# Side-chain replacements in a minibinder against a LAGLIDADG homing endonuclease domain

This site mixes arginines and lysines with a glutamate, tyrosines and isoleucines, so a binder must accommodate both signs of charge while covering nonpolar surface. The target is a bacterial LAGLIDADG homing endonuclease domain-containing protein, and the binder is a helical, 63-residue miniprotein. All structures and binding effects here come from computation, not measurement.

Target: MKSCIVYLMVLVKYRTIPREGFPIKNIEAAYIAGFFDGDGSVRLQLQPRENSKLGFRIRTIISFAQKTDHASELSWIRKVLGIGYIYARNDNMTELKIEGFDQVERILKVLEPYVLFKKRQVQLVLRALEVIKHKKGDILTIAKISDEISKINYVTITKKYTAKAVEKFLSEKT

Starting binder: DEEETREAIRRAQEAVASGTKDEEEIEEISNALEDLDLYLVFYAFRQAVAEGGPTEEFLAAVQ

A model of the two together, with the target as the first chain:
Amino acid sequence: MKSCIVYLMVLVKYRTIPREGFPIKNIEAAYIAGFFDGDGSVRLQLQPRENSKLGFRIRTIISFAQKTDHASELSWIRKVLGIGYIYARNDNMTELKIEGFDQVERILKVLEPYVLFKKRQVQLVLRALEVIKHKKGDILTIAKISDEISKINYVTITKKYTAKAVEKFLSEKT
Amino acid sequence: DEEETREAIRRAQEAVASGTKDEEEIEEISNALEDLDLYLVFYAFRQAVAEGGPTEEFLAAVQ
């Protein structure tokens, strides 16, 4: 049986993203926030997950998207932010995506002072991240915040995992 | 836990080696890595899959 020290060393190796040492300049943050206002998004998603006490997976996602033949500068954004992955979708779009609660929170805090058109969505996700950090079991509050973000975005008419769906799930569970 | 960590990494290694483009498989592996808070591996995995095979960053992340 492995010792606790060896197991802890394995966890540190795989968990840590060692990019904390690069300051993002204010002018870079302002430029990226302007780009985020145009072609970026932040999302708060709930997905069913039968094998958890919450019943749902909570995801926070930052995306920057461009048509694939115009997407070369997403690499610069990734370099400046020090995090994310770039992937080409099937619909001729390329995305830079940032996922994870701590990772999304760090980037949103850097951008939020400079975001203008999507500042409300950013602030709502930051609020949801505080709930997740301190009251992760409060899935209903998180779902209500997700619903509010969707209303602002006018993004979908077929949102599946609304606060009403979470309320129904919770009432059936008790 | 330690066994779940090794299995998640093993699944990621197999998927990258096969050059998978199966979005459901990629999502399942990504979710497992994220649930275990394995973000160094998660980002390296997603980038390797996007590039169609193992990258130096991925090979280093899973050693």

Each mutant is built on, and compared with, the best design so far. Replacements are always in the binder.

## E34D

Glu34, in binder helix 2, lies near the like-charged target Glu99. The prediction for E34D is that binding is down. Aspartate only grazes target Arg57 and Arg59, and may be too short to engage them usefully.

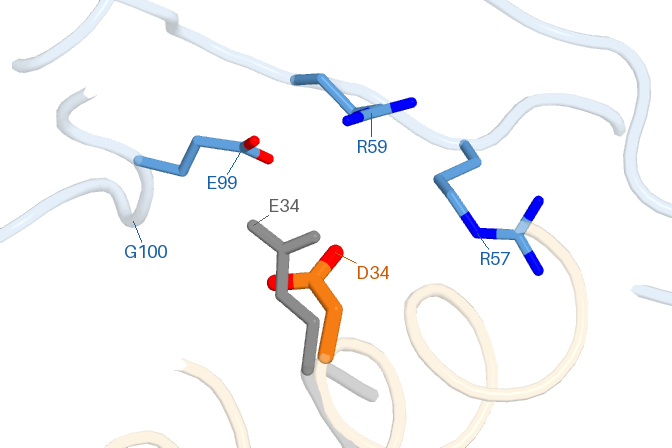
E34D beside target Arg57, Arg59 and Glu99, with the old side chain gray, the new one orange and target residues blue. These views use one predicted model apiece and draw its polar contacts as dashes; a bond that most other predictions lack is treated as absent in the text.

## R6K+Y39H

Arg6, in helix 1, has no lasting target contact, while Tyr39, in helix 3, rests on target Ile17, Gly100 and Gln103. Versus the starting design, this mutant is predicted to be the weaker binder. Lys6 remains unengaged and His39 keeps only Ile17, suggesting that the smaller, more polar ring covers this patch poorly.

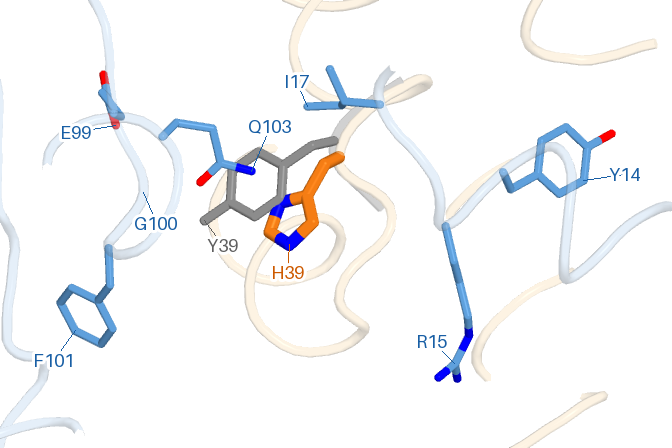
Y39H near target Ile17, Gly100 and Gln103.

## Y39A

The same tyrosine, spanning target Ile17, Gly100 and Gln103, is cut to alanine. Predicted affinity is reduced. Ala39 touches Ile17 and hydrogen-bonds to target Tyr14, backbone to backbone, while binder Glu34 gains a salt bridge to target Arg57. These gains apparently cannot replace the ring.

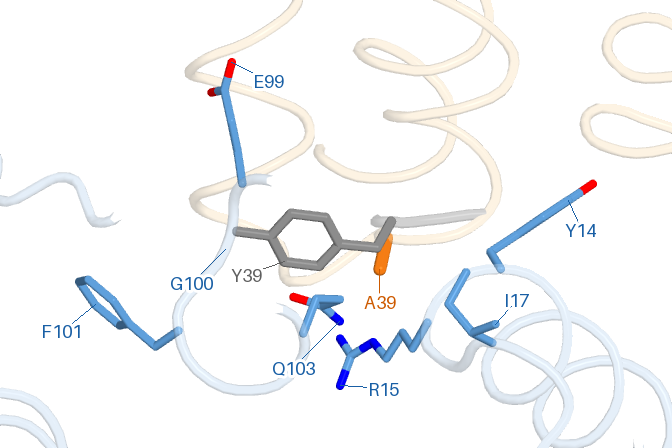
Y39A near target Tyr14, Ile17, Gly100 and Gln103.

## D35E+E57S

Asp35, in helix 2, forms salt bridges with target Arg49 and Arg57; binder Glu57, in helix 4, brushes target Arg78. Engagement is expected to fade sharply. Glu35 keeps only Arg49, and Ser57 has no steady partner. Although binder Glu34 picks up target Arg57, poorer charge pairing at either replaced position could be responsible.

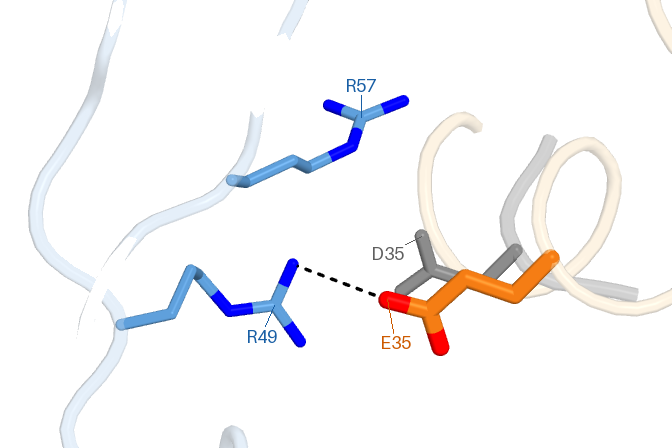
D35E beside target Arg49 and Arg57.

## L40S

Leu40, in helix 3, lightly touches target Lys13, Tyr14 and Thr16 through Pro18. The modelled interaction is essentially undisturbed by L40S. Serine hydrogen-bonds to the backbone of Tyr14 and Thr16, perhaps offsetting the lost nonpolar contact.

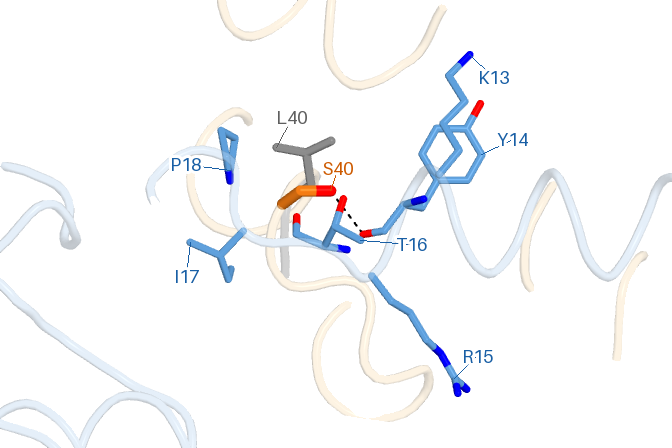
L40S beside target Lys13 through Pro18.

## Y43T

Tyr43, in helix 3, lies against target Ile17, Ile83, Gly84, Tyr85 and Ile98 and hydrogen-bonds to the Glu99 backbone. Y43T is predicted to reduce affinity greatly. The mutant cannot be placed reliably on the target, probably because threonine can neither fill this space nor reach that backbone.

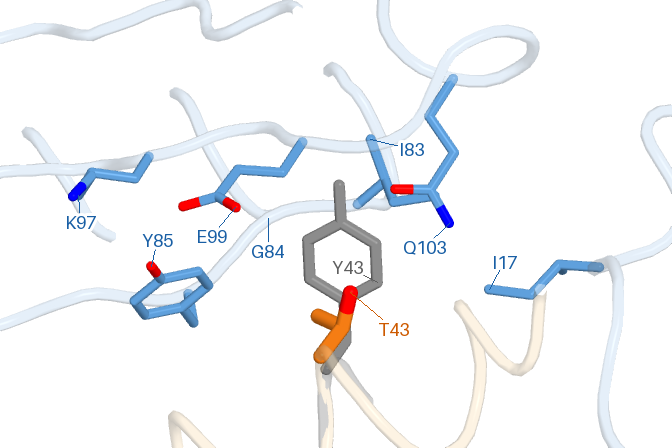
Y43T near target Ile17, Ile83, Tyr85 and Glu99.

## L40M+A61Y

Leu40 skims the target stretch from Lys13 to Pro18, and Ala61, in helix 4, skims Lys13 and Tyr14. The computed call is that binding is far down. Met40 lies along that stretch, both new residues pack and hydrogen-bond with Tyr14, and binder Gln63 loses its bond to Tyr14. The contacts do not explain so large a drop.

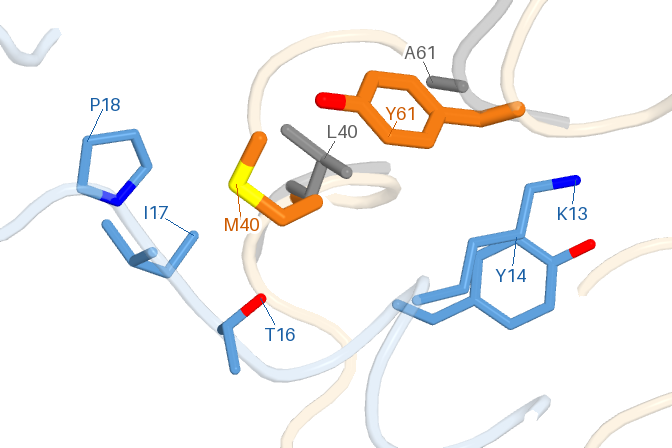
L40M+A61Y beside target Lys13, Tyr14 and Thr16 through Pro18.

## D37Q

Asp37, in the loop between helices 2 and 3, makes glancing contact with target Arg15. The D37Q mutant is predicted to be a weaker binder than the best design so far. Glutamine packs against Arg15, but losing the negative charge beside an arginine may cost more than the packing returns.

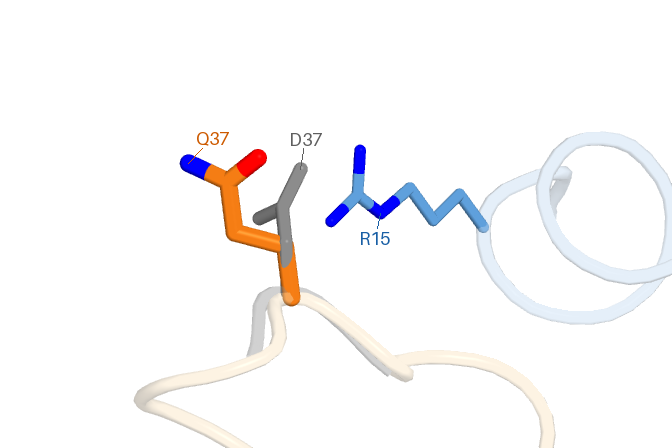
D37Q beside target Arg15.

## A61I

Ala61 sits at the fringe of target Lys13 and Tyr14. After A61I, expected affinity is about unchanged. Isoleucine meets Tyr14 and binder Leu40 meets target Pro18, while binder Gln63 loses its hydrogen bond to Tyr14, so gains and losses may cancel.

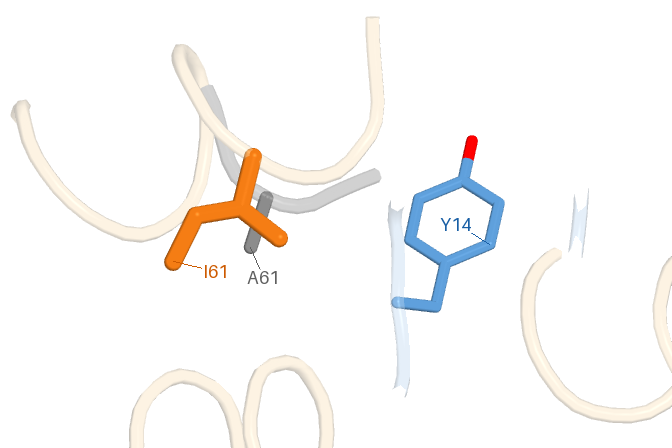
A61I beside target Tyr14.

## Y39F

Tyr39, still covering target Ile17, Gly100 and Gln103, loses its hydroxyl. Modelled engagement intensifies, and Y39F is carried forward. Phenylalanine keeps the same partners, and binder Leu40 now rests on target Pro18. Given the histidine and alanine mutants, the patch seems to prefer a large nonpolar ring without a hydroxyl to desolvate.

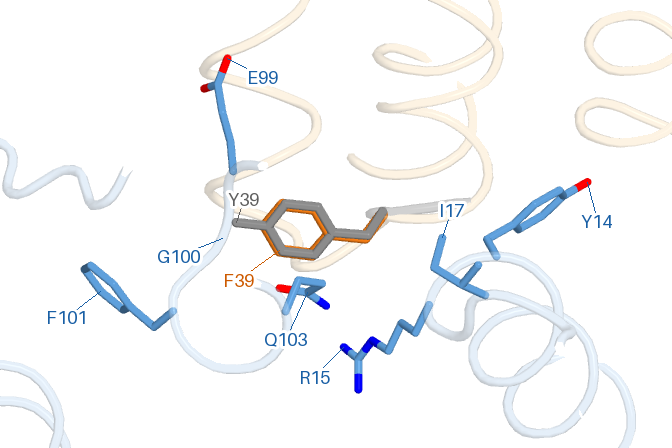
Y39F near target Ile17, Gly100 and Gln103.

## R46D+A61V

Arg46, in helix 3, leans on target Tyr85, and Ala61 hardly touches Lys13 and Tyr14. With this pair, the predicted interaction is severely undermined. No dependable binding position emerges. Because isoleucine is tolerated at 61, swapping the long arginine for a short acid is the likelier cause, though it is not tested alone.

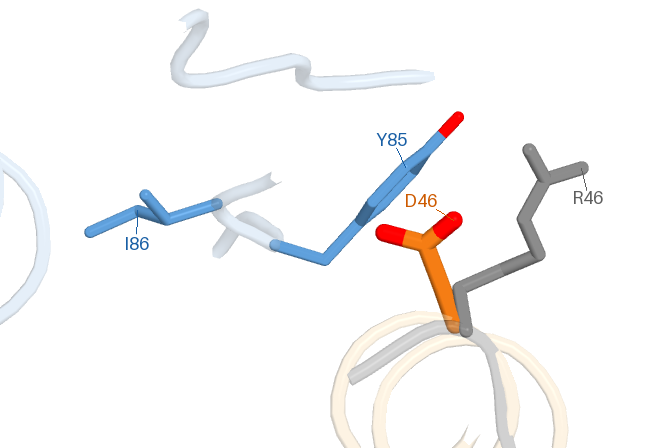
R46D near target Tyr85 and Ile86, with the mutant laid onto the earlier design's pose.

## L40R

In the best design so far, Leu40 contacts target Tyr14 and Pro18 and shares a backbone hydrogen bond with Tyr14. L40R is predicted to enhance affinity and is kept. Arginine preserves these contacts and adds Thr16, while binder Thr5 gains contacts with target Tyr7 and Tyr14, and binder Val41 bonds to the Tyr14 backbone. A long side chain with a water-compatible tip may seat this region better, despite nearby target Lys13.

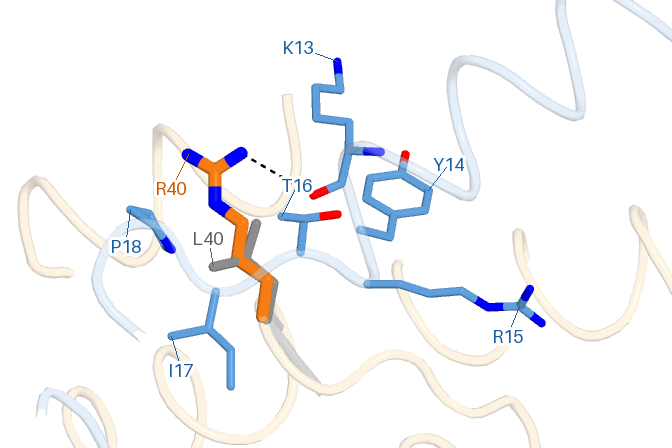
L40R beside target Lys13 through Pro18.

## E34Q+A60E

Glu34 now pairs with target Arg59 but still neighbours the acidic Glu99; Ala60, in helix 4, has no regular partner. The modelled verdict is that binding is up, and both replacements are carried forward. Gln34 hydrogen-bonds to Glu99, and Glu60 to target Lys13 through a backbone contact. Relief of repulsion plausibly helps, but the two contributions are not separated.

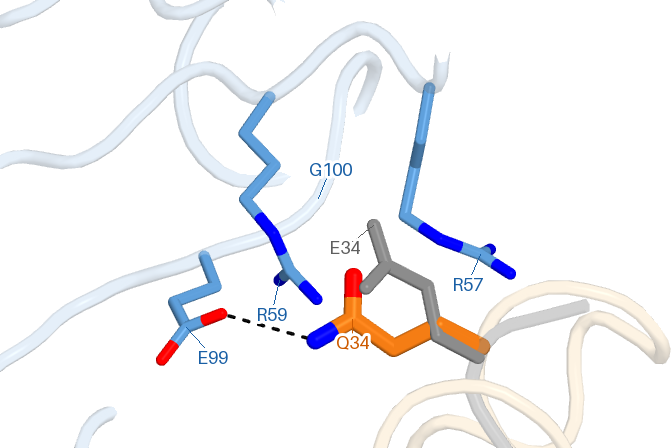
E34Q beside target Arg57, Arg59 and Glu99.

## E2V

Glu2, in helix 1, rests against target Tyr7. The E2V mutant is expected to be about as good a binder as the best design so far, and is not kept. Valine also rests on Tyr7, suggesting that the charge matters little, although binder Thr5 and Leu36 lose hydrogen bonds to target Tyr7 and Arg15, respectively.

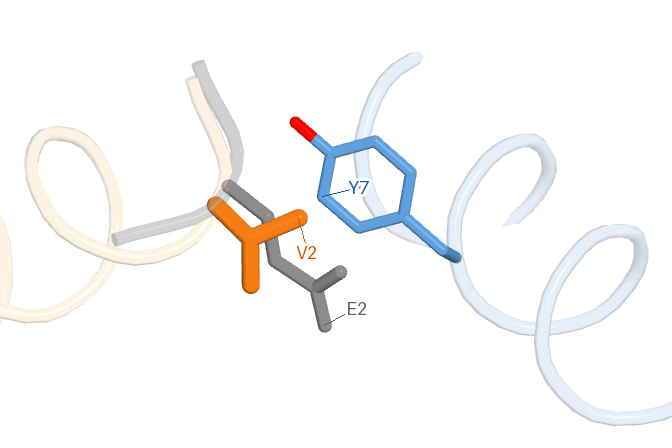
E2V beside target Tyr7.

## Y43S+A50K

Tyr43 fills the space between target Ile17, Ile83, Tyr85 and Ile98, while Ala50, further along helix 3, touches target Tyr87. Computed affinity is greatly reduced. Ser43 reaches only Ile83 and the Gly84 backbone, and Lys50 shifts to target Ile86. Losing the ring probably dominates, as Y43T suggests, though lysine may contribute.

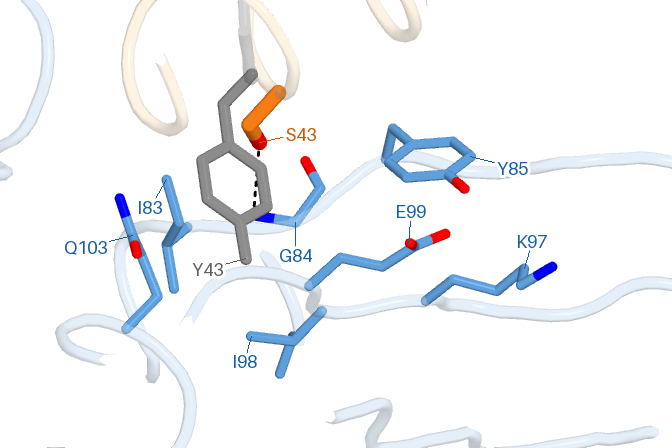
Y43S near target Ile83, Gly84, Tyr85 and Ile98.

## E23D+Q34K

In helix 2, Glu23 has no steady target contact, and Gln34 hydrogen-bonds to target Glu99. Engagement is predicted to fade. Asp23 stays unengaged, while Lys34 forms a salt bridge with Glu99 but approaches target Arg59. Between opposite charges, either sign may meet repulsion.

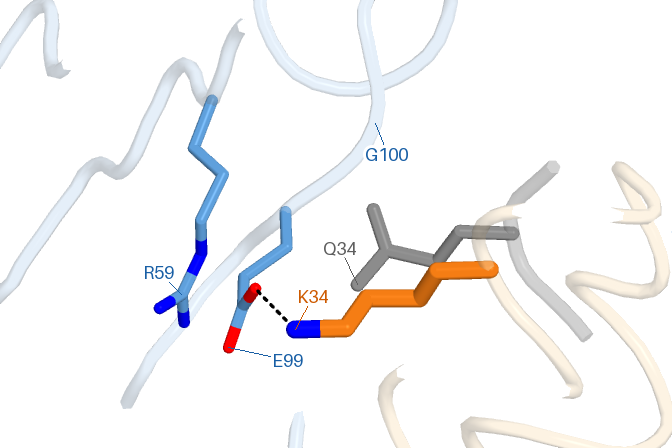
Q34K beside target Arg59 and Glu99.

## D37W+V41Y

Asp37 now forms a salt bridge with target Arg15, and Val41, in helix 3, packs and shares a backbone hydrogen bond with target Tyr14. These replacements heavily undermine the modelled interaction. Trp37 moves to target Phe101, Tyr41 finds no steady partner, and binder Thr5 and Ile9 leave Tyr14. The added bulk may displace helix 1, on top of the lost charge pair.

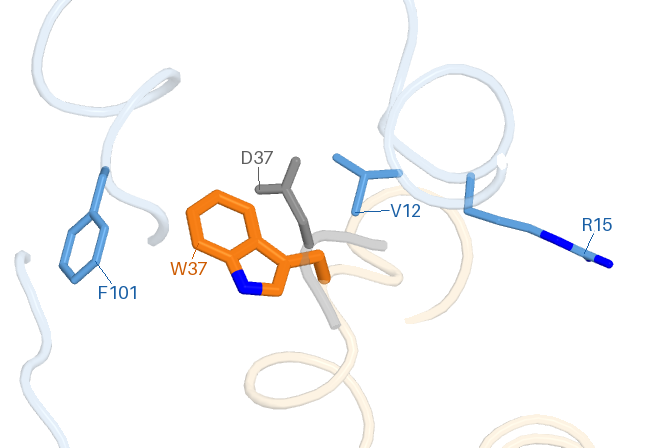
D37W near target Arg15 and Phe101.

## T5R+Q34E

Thr5, in helix 1, hydrogen-bonds to target Tyr7 and touches Tyr14, while Gln34 bonds to target Glu99. The pair is predicted to reduce affinity. Arg5 trades its tyrosine contacts for a position near target Arg15. Glu34 bridges target Arg57 and Arg59 but again neighbours Glu99, so either like-charge encounter could be at fault.

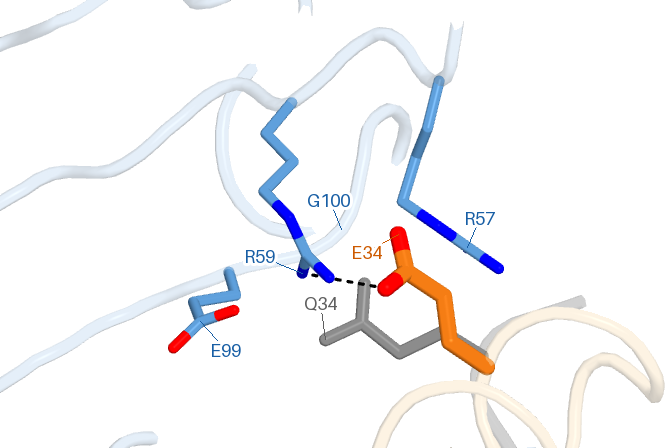
Q34E beside target Arg57, Arg59 and Glu99.

## D1Y

Asp1, at the binder's N-terminus, just brushes target Tyr7. The prediction for D1Y is that binding is down. Tyrosine makes no stable contact, binder Thr5 loses its hydrogen bond to Tyr7, and binder Arg40 leaves target Ile17. The cause is unclear, though aspartate may help cap helix 1.

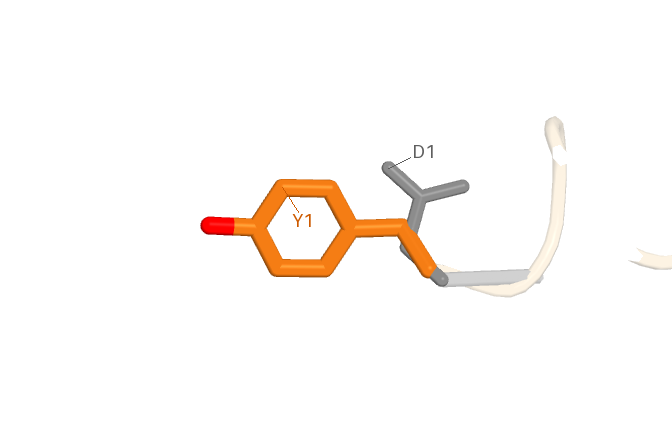
D1Y, with no target residue close enough to be drawn.

## The resulting design

The best design overall carries E34Q+Y39F+L40R+A60E. It is predicted to bind far better than the starting design, with a confidently modelled interface.

Final binder: DEEETREAIRRAQEAVASGTKDEEEIEEISNALQDLDLFRVFYAFRQAVAEGGPTEEFLEAVQ

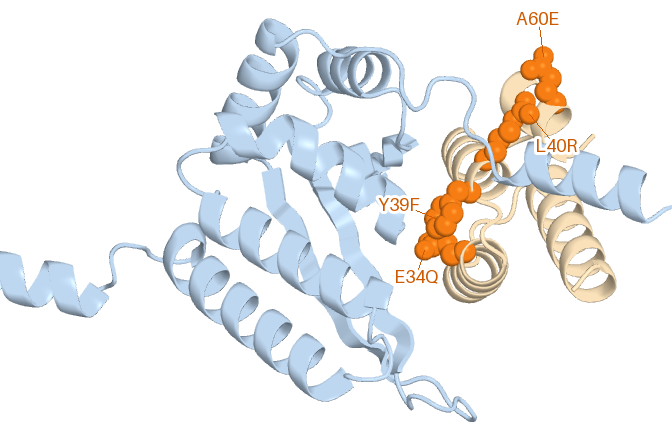
The final complex, with the target pale blue, the binder pale orange and side chains that differ from the start as orange spheres.

## What the predictions favor

Helix 3 carries the core of the modelled interface. The predictions favor tyrosine at binder position 43, among target Ile17, Ile83, Tyr85 and Ile98, and phenylalanine at 39, over target Ile17 and Gly100. Arginine is preferred at 40, along target Tyr14 to Pro18. Evidence from paired replacements also supports a compact Val41 against target Tyr14 and a long Arg46 against target Tyr85.

Around this core, the predictions favor aspartate at 37 for target Arg15. Less directly, they support aspartate at 35 for target Arg49 and Arg57, neutral glutamine at 34 between target Arg59 and Glu99, and glutamate at 60 near target Lys13. Binder positions 2 and 61 tolerate valine and isoleucine, respectively, without predicted gain.

The changes to avoid, on these predictions, are shrinking the rings at 39 and 43, removing Asp1 or Asp37, and probably placing charge at 34 or extra bulk against target Tyr14 at 41.